Reshaping a minibinder for H-NS

The target was the DNA-binding protein H-NS from Rhodovulum adriaticum.

Target sequence: MPELENMSLSELKALRKDVDAAIASFEERKKAEARAALEEKAREMGFSLDEIVKAKGRRAKVPAKYRNPAEPSQTWSGRGRRPKWLEEALNAGKSLEDFLIG

Starting binder: DDDDDDDEMARRLFEFFKEFYEIFDKFFDKDSYEYLKARRLFREFRRAYRAYQDNGISEDDFLDAFIELISEFLSAIQ

Predicted complex (target, then binder):
């Protein structure tokens, strides 16, 4: 470790700047390593990160259209198969309008 | 039959998302922005997967969650 007590203020400020730059470089290398590992894992599992990104562009997020008032975390966009909570309610005689949001 | 295929795809997406989280756990310190974001995103996706398994959300809603949350993972390392 350098003798910090023997350094001028100017030299200490330069050292601090070099350390800050080294820290930033380290963080960027870690991100690059993580990105490479993610790409390799995706390939191993048969997924393409590029195709996932493209799917987001093609697939607009659809807000929930229906909600279970008894359990508000249970929602449905109106697309696809109806959730079980909704099918059970409809079978019990409730109407779909009872669950409309807004 | 079709439900079994959908459940297998959902399981594969959850495993994939979990592998992403594990990579962040390996490469970033536990107090880093990247790790803390990854931990939050994995909790959110795990909740979505459990809701899907309990028929609390549809397959389409589960796929929307996957695409949204995995995209946030990718943005953390850009």

All structures and binding effects described here were predicted by computer, and none was measured in an experiment.

The first round made two swaps in the binder, p.Asn55Asp and p.Glu68Gln. Asn55, in a loop, lay against the target's Lys84 and shared a backbone hydrogen bond with it, while Glu68, in the third helix, grazed target Lys56. Predicted binding was essentially unchanged, and neither swap was kept. Asp55 stayed against Lys84 without the hydrogen bond, and Gln68 only brushed the target's Lys56 and Lys61.

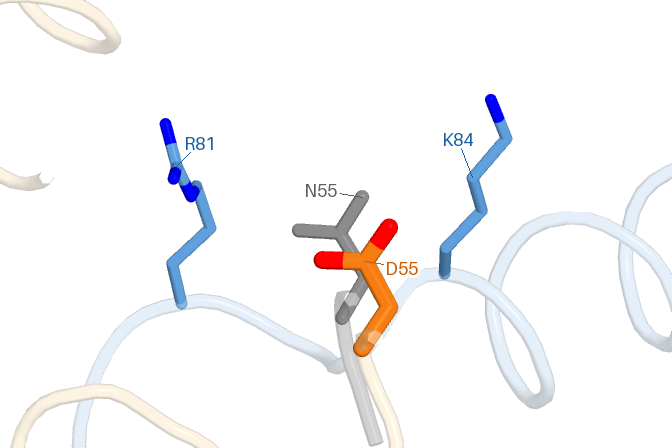
The p.Asn55Asp swap near target Arg81 and Lys84, with the old side chain in gray, the new one in orange and target residues in blue. Dashes in these pictures mark polar contacts in a single prediction; a bond that most other predictions lack is treated as absent in the text.

Round two tried p.Glu15Asp and p.Phe27Thr in the first helix. Glu15 had skimmed target Met45, and Phe27 had rested on the target's Glu33, Ala34 and Ala37. The pair brought a predicted gain and became the best design so far. Asp15 remained marginal, but Thr27 met target Lys30, Glu33 and Ala34, with its backbone hydrogen-bonding to Lys30. A smaller residue may have let this end of the helix settle better, though neither swap was tested alone.

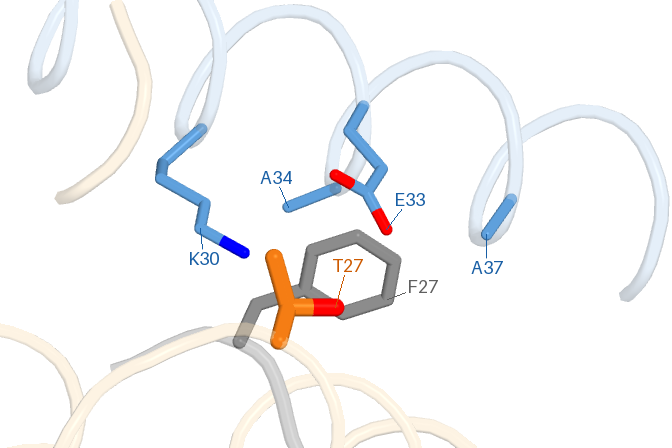
The p.Phe27Thr swap beside target Lys30, Glu33, Ala34 and Ala37.

Next came p.Leu13Pro and p.Phe20Trp, also in the first helix. Leu13 had packed against target Phe47, and Phe20 against target Leu38 and Leu49. A predicted loss followed, and both were dropped. Trp20 kept the leucines, reached target Lys41 and hydrogen-bonded to the backbone of Leu38, but Pro13 hardly reached Phe47. Proline lacks the backbone NH that a helix relies on, so it was a plausible culprit, although the bulkier tryptophan could also have cost something.

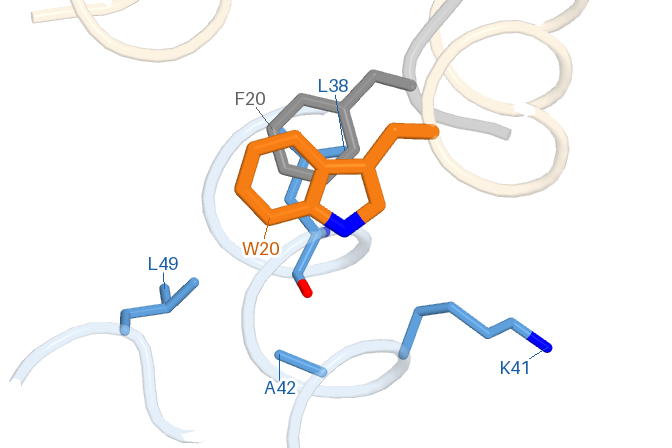
The p.Phe20Trp swap with target Leu38, Lys41, Ala42 and Leu49.

Round four combined p.Glu19Leu and p.Phe28Leu. Glu19 had formed a salt bridge with target Lys41 and leaned on target Met45. Phe28, in the loop after the first helix, had covered the target's Lys30, Lys31 and Ala34. The predicted loss was large, and the pair was discarded. The complex could not be modelled reliably, so there were no new contacts to read. Removing a charge pair and an aromatic ring together may have weakened two footholds at once.

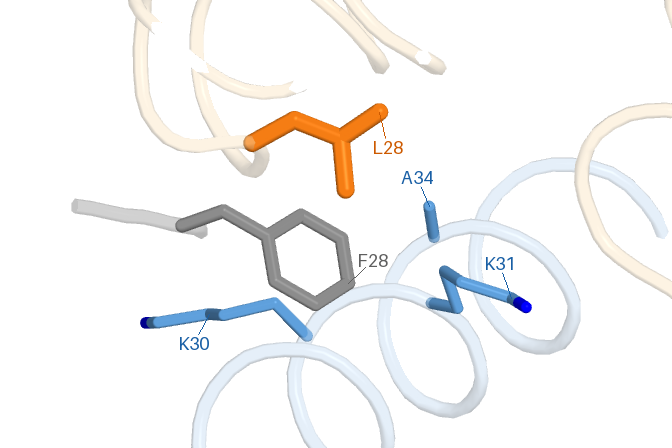
The p.Phe28Leu swap with target Lys30, Lys31 and Ala34.

The fifth round made a single swap, p.Glu19Arg, at the same partner of target Lys41 and Met45. It gave a predicted loss, so glutamate stayed. Arg19 made only a glancing contact with Met45, and the binder's Arg12 came off target Phe47. Neither leucine nor arginine can offer Lys41 a negative charge, which suggested that the salt bridge mattered.

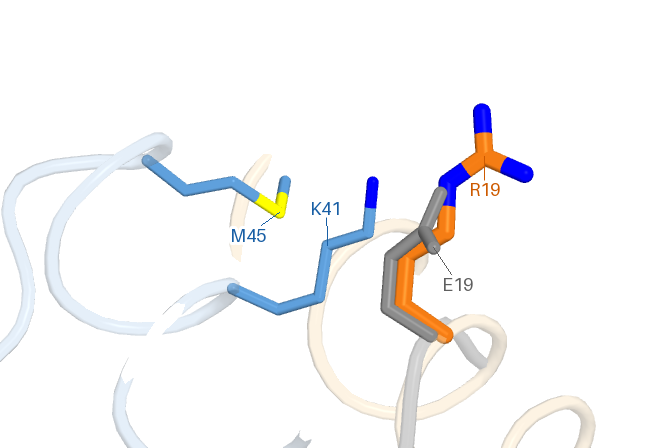
The p.Glu19Arg swap near target Lys41 and Met45.

In round six, p.Gly56Asn added a side chain to a loop position that was just grazing target Lys84. The prediction hardly moved, and the swap was set aside. Asn56 grazed the same lysine and found no firmer partner.

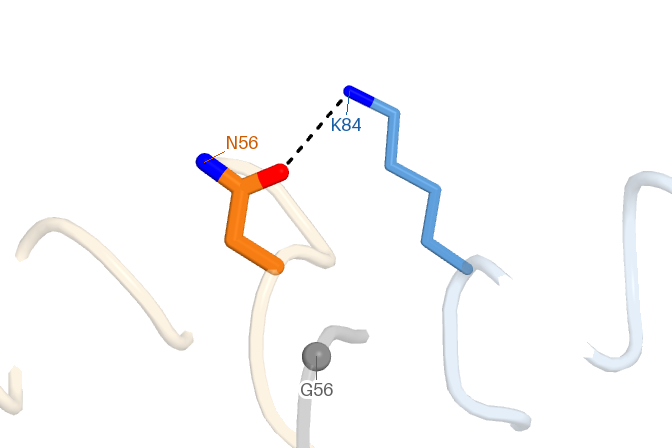
The p.Gly56Asn swap near target Lys84.

Round seven tested p.Phe16Leu in the first helix, where the ring had sat against the target's Ala42, Met45, Phe47 and Ile52. This was a predicted gain, and leucine joined the best design so far. Leu16 kept all of those partners except Ile52, which the binder's Ile70 picked up, while binder Phe20 now reached Ala42. The smaller hydrophobic side chain probably left its neighbours room to close in on this greasy patch.

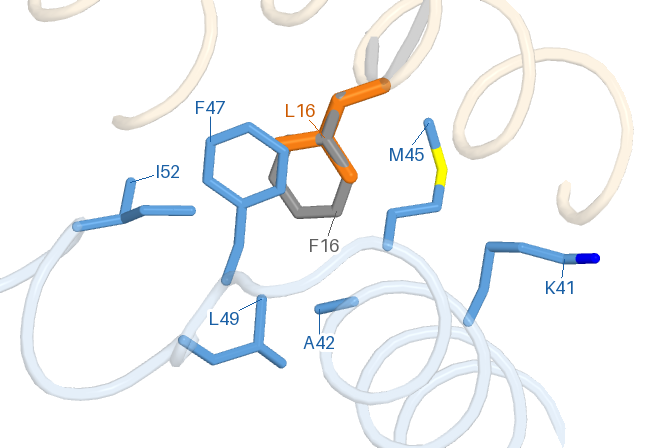
The p.Phe16Leu swap among target Lys41, Ala42, Met45, Phe47, Leu49 and Ile52.

The eighth round introduced p.Phe20His and p.Leu74His. Phe20 had been touching target Leu38, Ala42 and Leu49, and Leu74, from the third helix, also touched Leu49. The outcome was a predicted loss, and neither was retained. His20 held only Leu38, His74 merely skimmed the two leucines, and the binder's Phe24 lost Leu38. Polar imidazole rings were likely a poor match for a surface that offered mostly hydrocarbon.

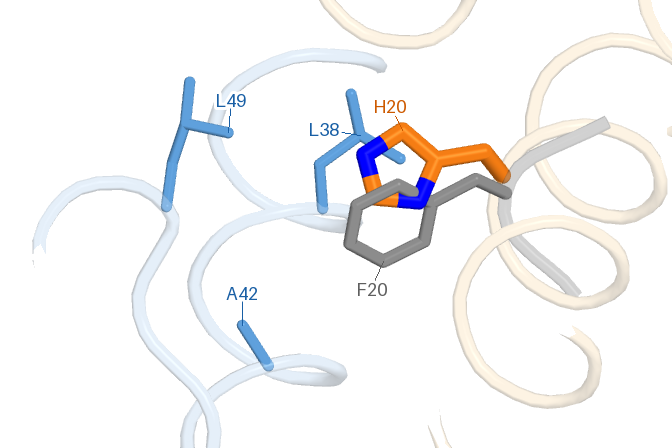
The p.Phe20His swap with target Leu38, Ala42 and Leu49.

Round nine paired p.Thr27Ile with p.Tyr52Phe. Thr27 had been lying against target Lys30, Glu33 and Ala34, while Tyr52, in the second helix, brushed target Arg81. With no real change predicted, the best design so far stood. Ile27 preserved the backbone hydrogen bond to Lys30 and the packing on Glu33 and Ala34, and Phe52 had no lasting contact with the target. The threonine hydroxyl therefore seemed dispensable.

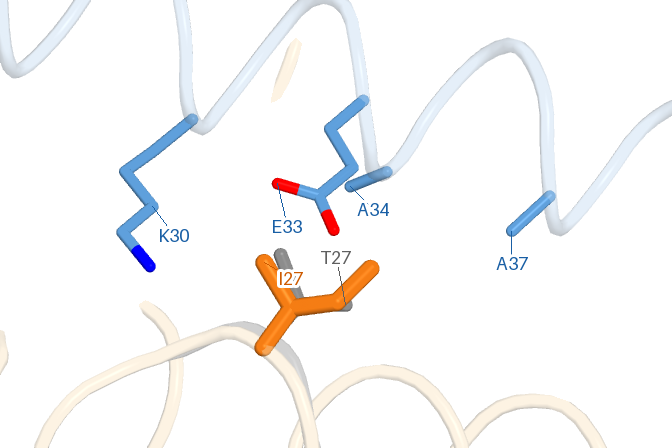
The p.Thr27Ile swap beside target Lys30, Glu33, Ala34 and Ala37.

Round ten changed both ends of the third helix with p.Asp60Pro and p.Ile77Val. Asp60 had a salt bridge and a backbone hydrogen bond to target Arg59 and touched target Arg79. Ile77 lay on the target's Lys31, Ala34 and Arg35. Predicted binding came out level, and the pair was not kept. Pro60 gave up the salt bridge but nestled against target Arg79 and Gly80, and the binder's Ser58 and Asp61 gained hydrogen bonds to that target loop. Val77 retained only Arg35, so gains and losses may have cancelled.

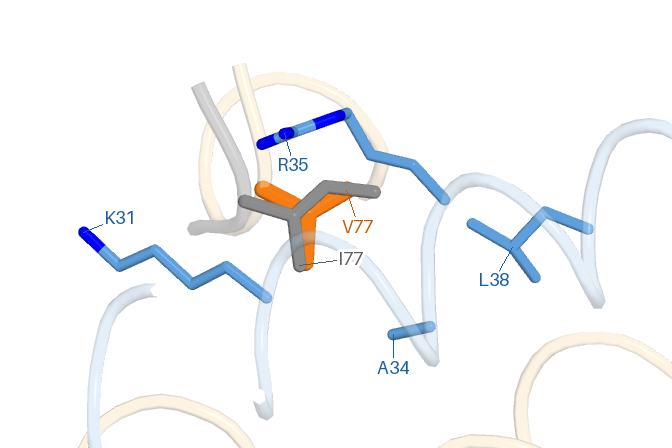
The p.Ile77Val swap with target Lys31, Ala34, Arg35 and Leu38.

In the eleventh round, p.Glu68Asp shortened a side chain that was then forming a salt bridge with target Lys61. It made little predicted difference and was left behind. Asp68 lost the bridge and only skimmed target Lys56, suggesting that this charge pair contributed little.

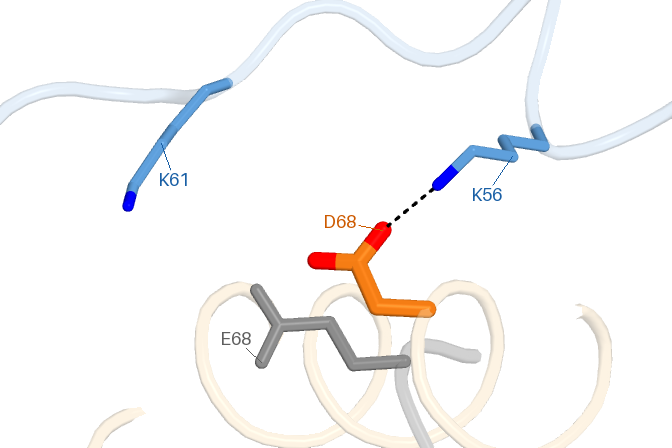
The p.Glu68Asp swap near target Lys56 and Lys61.

Round twelve brought p.Gly56Asn and p.Asp60Pro together. Gly56 by then had no stable target contact, and Asp60 still engaged target Arg59 and Arg79. The combination earned a predicted gain and was carried forward. Asn56 now lay against target Trp85 and hydrogen-bonded to its backbone. Pro60 again met target Arg79 and Gly80, while binder Ser58 bonded to the backbone of Arg79 and binder Asp61 to target Ser77. Proline is well tolerated at the start of a helix, and here it may have set the preceding loop so that Asn56 could reach Trp85. Neither swap had helped in its earlier setting, so the benefit may have needed both.

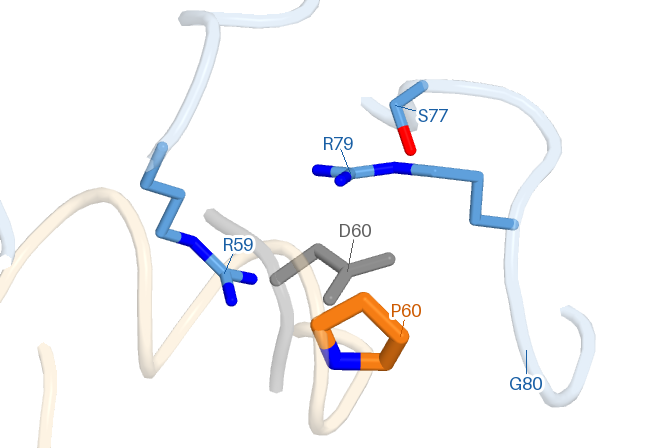
The p.Asp60Pro swap with target Arg59, Ser77, Arg79 and Gly80.

Round thirteen tried p.Glu8Ala with p.Ile77Val. Glu8, in the first helix, had no regular partner on the target, and Ile77 touched target Lys31 and Arg35. The prediction stayed flat, so neither was adopted. Ala8 also stayed clear of the target. Val77 lost Lys31 but kept its packing and backbone hydrogen bond with Arg35, and binder Phe73 gained target Leu38. The extra carbon of isoleucine appeared to matter little.

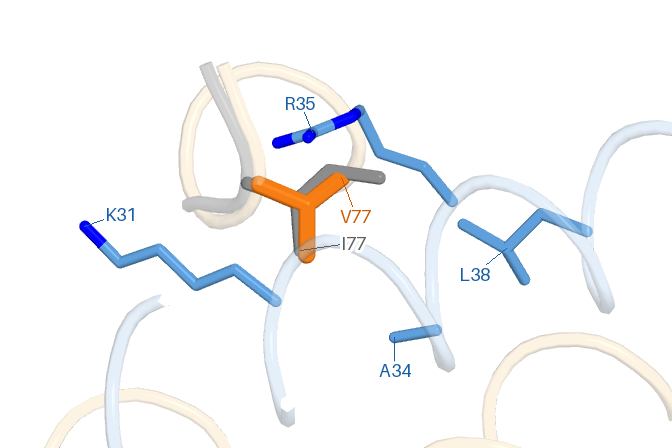
The p.Ile77Val swap near target Lys31, Ala34, Arg35 and Leu38.

The fourteenth round made p.Phe28Asp, replacing the ring that covered target Lys30, Lys31 and Ala34. A predicted loss ruled it out. Despite its negative charge, Asp28 formed no steady contact with either lysine, and the neighbouring binder residue Thr27 let go of Lys30. The ring had probably been using the lysines' long hydrocarbon stems as a packing surface. Leucine here had also been part of a loss, consistent with a preference for a broad side chain.

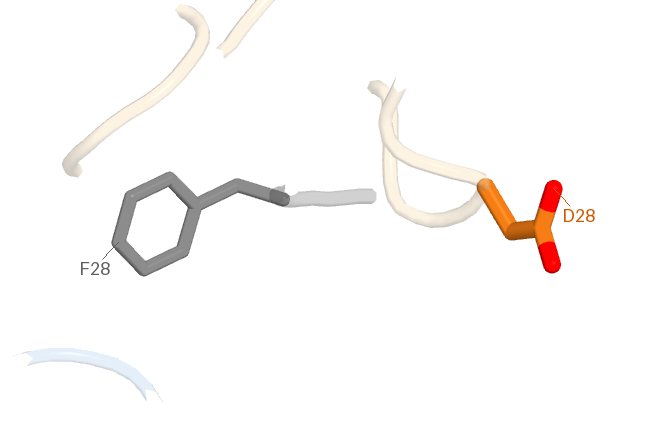
The p.Phe28Asp swap, with the old binder laid onto the new pose and no target residue close enough to be drawn.

Round fifteen tested p.Ile23Leu and p.Ile67Leu. Ile23, in the first helix, had touched target Ala37, Leu38 and Lys41, and Ile67, in the third, target Ala55 and Lys56. Neither a gain nor a loss was predicted, and the isoleucines stayed. Both leucines kept those partners and Leu67 added target Arg59, although the binder's Thr27 and Ile70 shed some packing. Similar size and greasiness seemed to be enough at these sites.

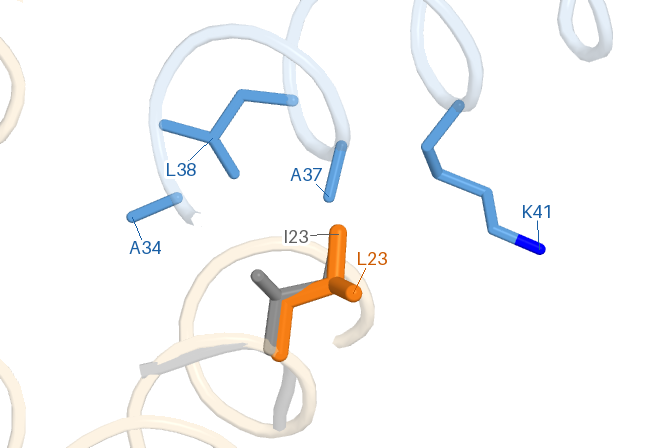
The p.Ile23Leu swap with target Ala34, Ala37, Leu38 and Lys41.

In round sixteen the swaps were p.Tyr52Phe and p.Ala65Glu, in the second and third helices, where neither old residue was in steady contact with the target. They produced a predicted gain and entered the best design so far. Phe52 remained off the interface, Glu65 brushed target Lys61, and binder Asp64 began to pack against that lysine. Extra negative charge near a basic loop may have helped, but such light contacts did not really explain the result or show which swap was responsible.

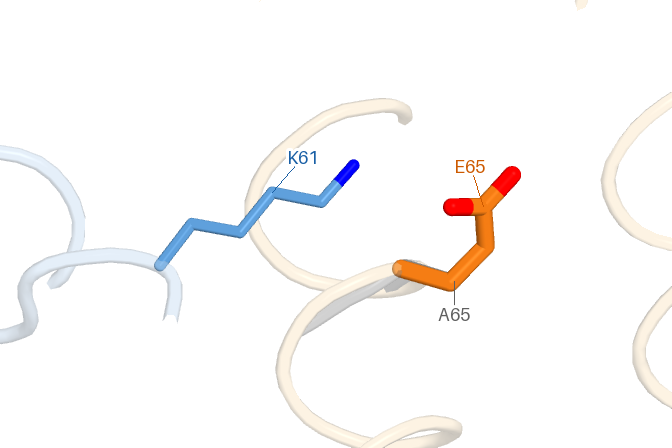
The p.Ala65Glu swap near target Lys61.

Round seventeen combined p.Phe20Met and p.Asp61Glu. Phe20 had spanned target Leu38, Ala42 and Leu49. Asp61, early in the third helix, had hydrogen bonds to target Ser77 and a salt bridge with target Arg79. The result was a predicted loss, and both were dropped. Met20 reached only Leu38, and Glu61 kept Ser77 and touched target Trp76 but lost the salt bridge. Binder Glu19 also lost its bridge to target Lys41, and binder Asn56 left target Trp85. Thinner packing at position 20 or a longer acid displacing the loop could each have been responsible.

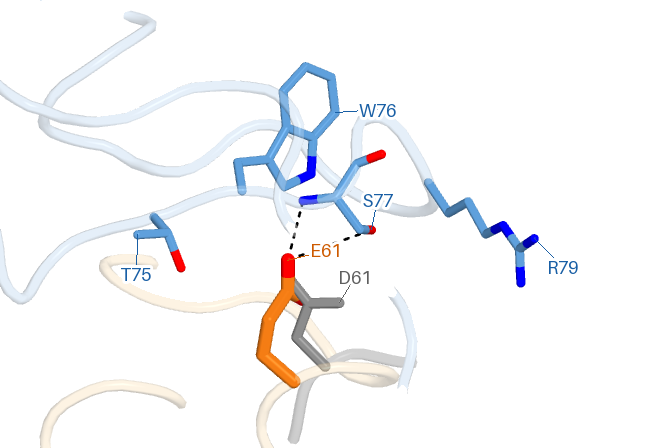
The p.Asp61Glu swap with target Thr75, Trp76, Ser77 and Arg79.

The best design overall came from round sixteen and carried p.Glu15Asp, p.Phe16Leu, p.Phe27Thr, p.Tyr52Phe, p.Gly56Asn, p.Asp60Pro and p.Ala65Glu. It showed a large predicted gain over the start, with a confidently modelled interface.

Final binder: DDDDDDDEMARRLFDLFKEFYEIFDKTFDKDSYEYLKARRLFREFRRAYRAFQDNNISEPDFLDEFIELISEFLSAIQ

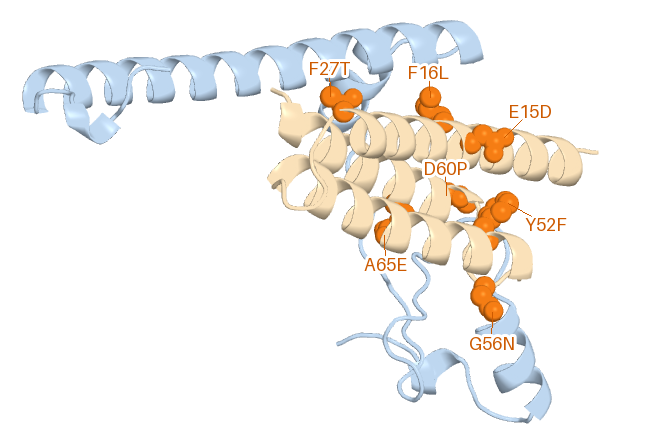
The final complex, with the target in pale blue, the binder in pale orange and side chains that differ from the start as orange spheres.

On the target's helical face, the predictions favored well-fitted hydrophobic side chains. Binder Leu13, Leu16, Phe20, Ile23, Phe24, Ile70 and Leu74 covered the patch around target Leu38, Ala42, Met45, Phe47, Leu49 and Ile52. Leucine did better than phenylalanine at position 16, whereas every design that replaced Phe20 lost ground, though always alongside a second swap. At the edge, the models preferred an acid at binder position 19 for target Lys41, a modest threonine or isoleucine at 27, and an aromatic ring at 28 for target Lys30 and Lys31.

On the target's basic loops, the predictions favored binder Asn56 and Pro60 together, with Ser58 and Asp61 hydrogen-bonding around target Ser77 and Arg79, and the acidic Asp64 pairing with target Arg59 and Arg79. Binder positions 23, 67, 68 and 77 tolerated conservative swaps. The predictions argued against proline within the first helix, histidines on the hydrophobic patch, a positive charge facing target Lys41, and trading the ring at position 28 for a short acid simply because lysines were nearby.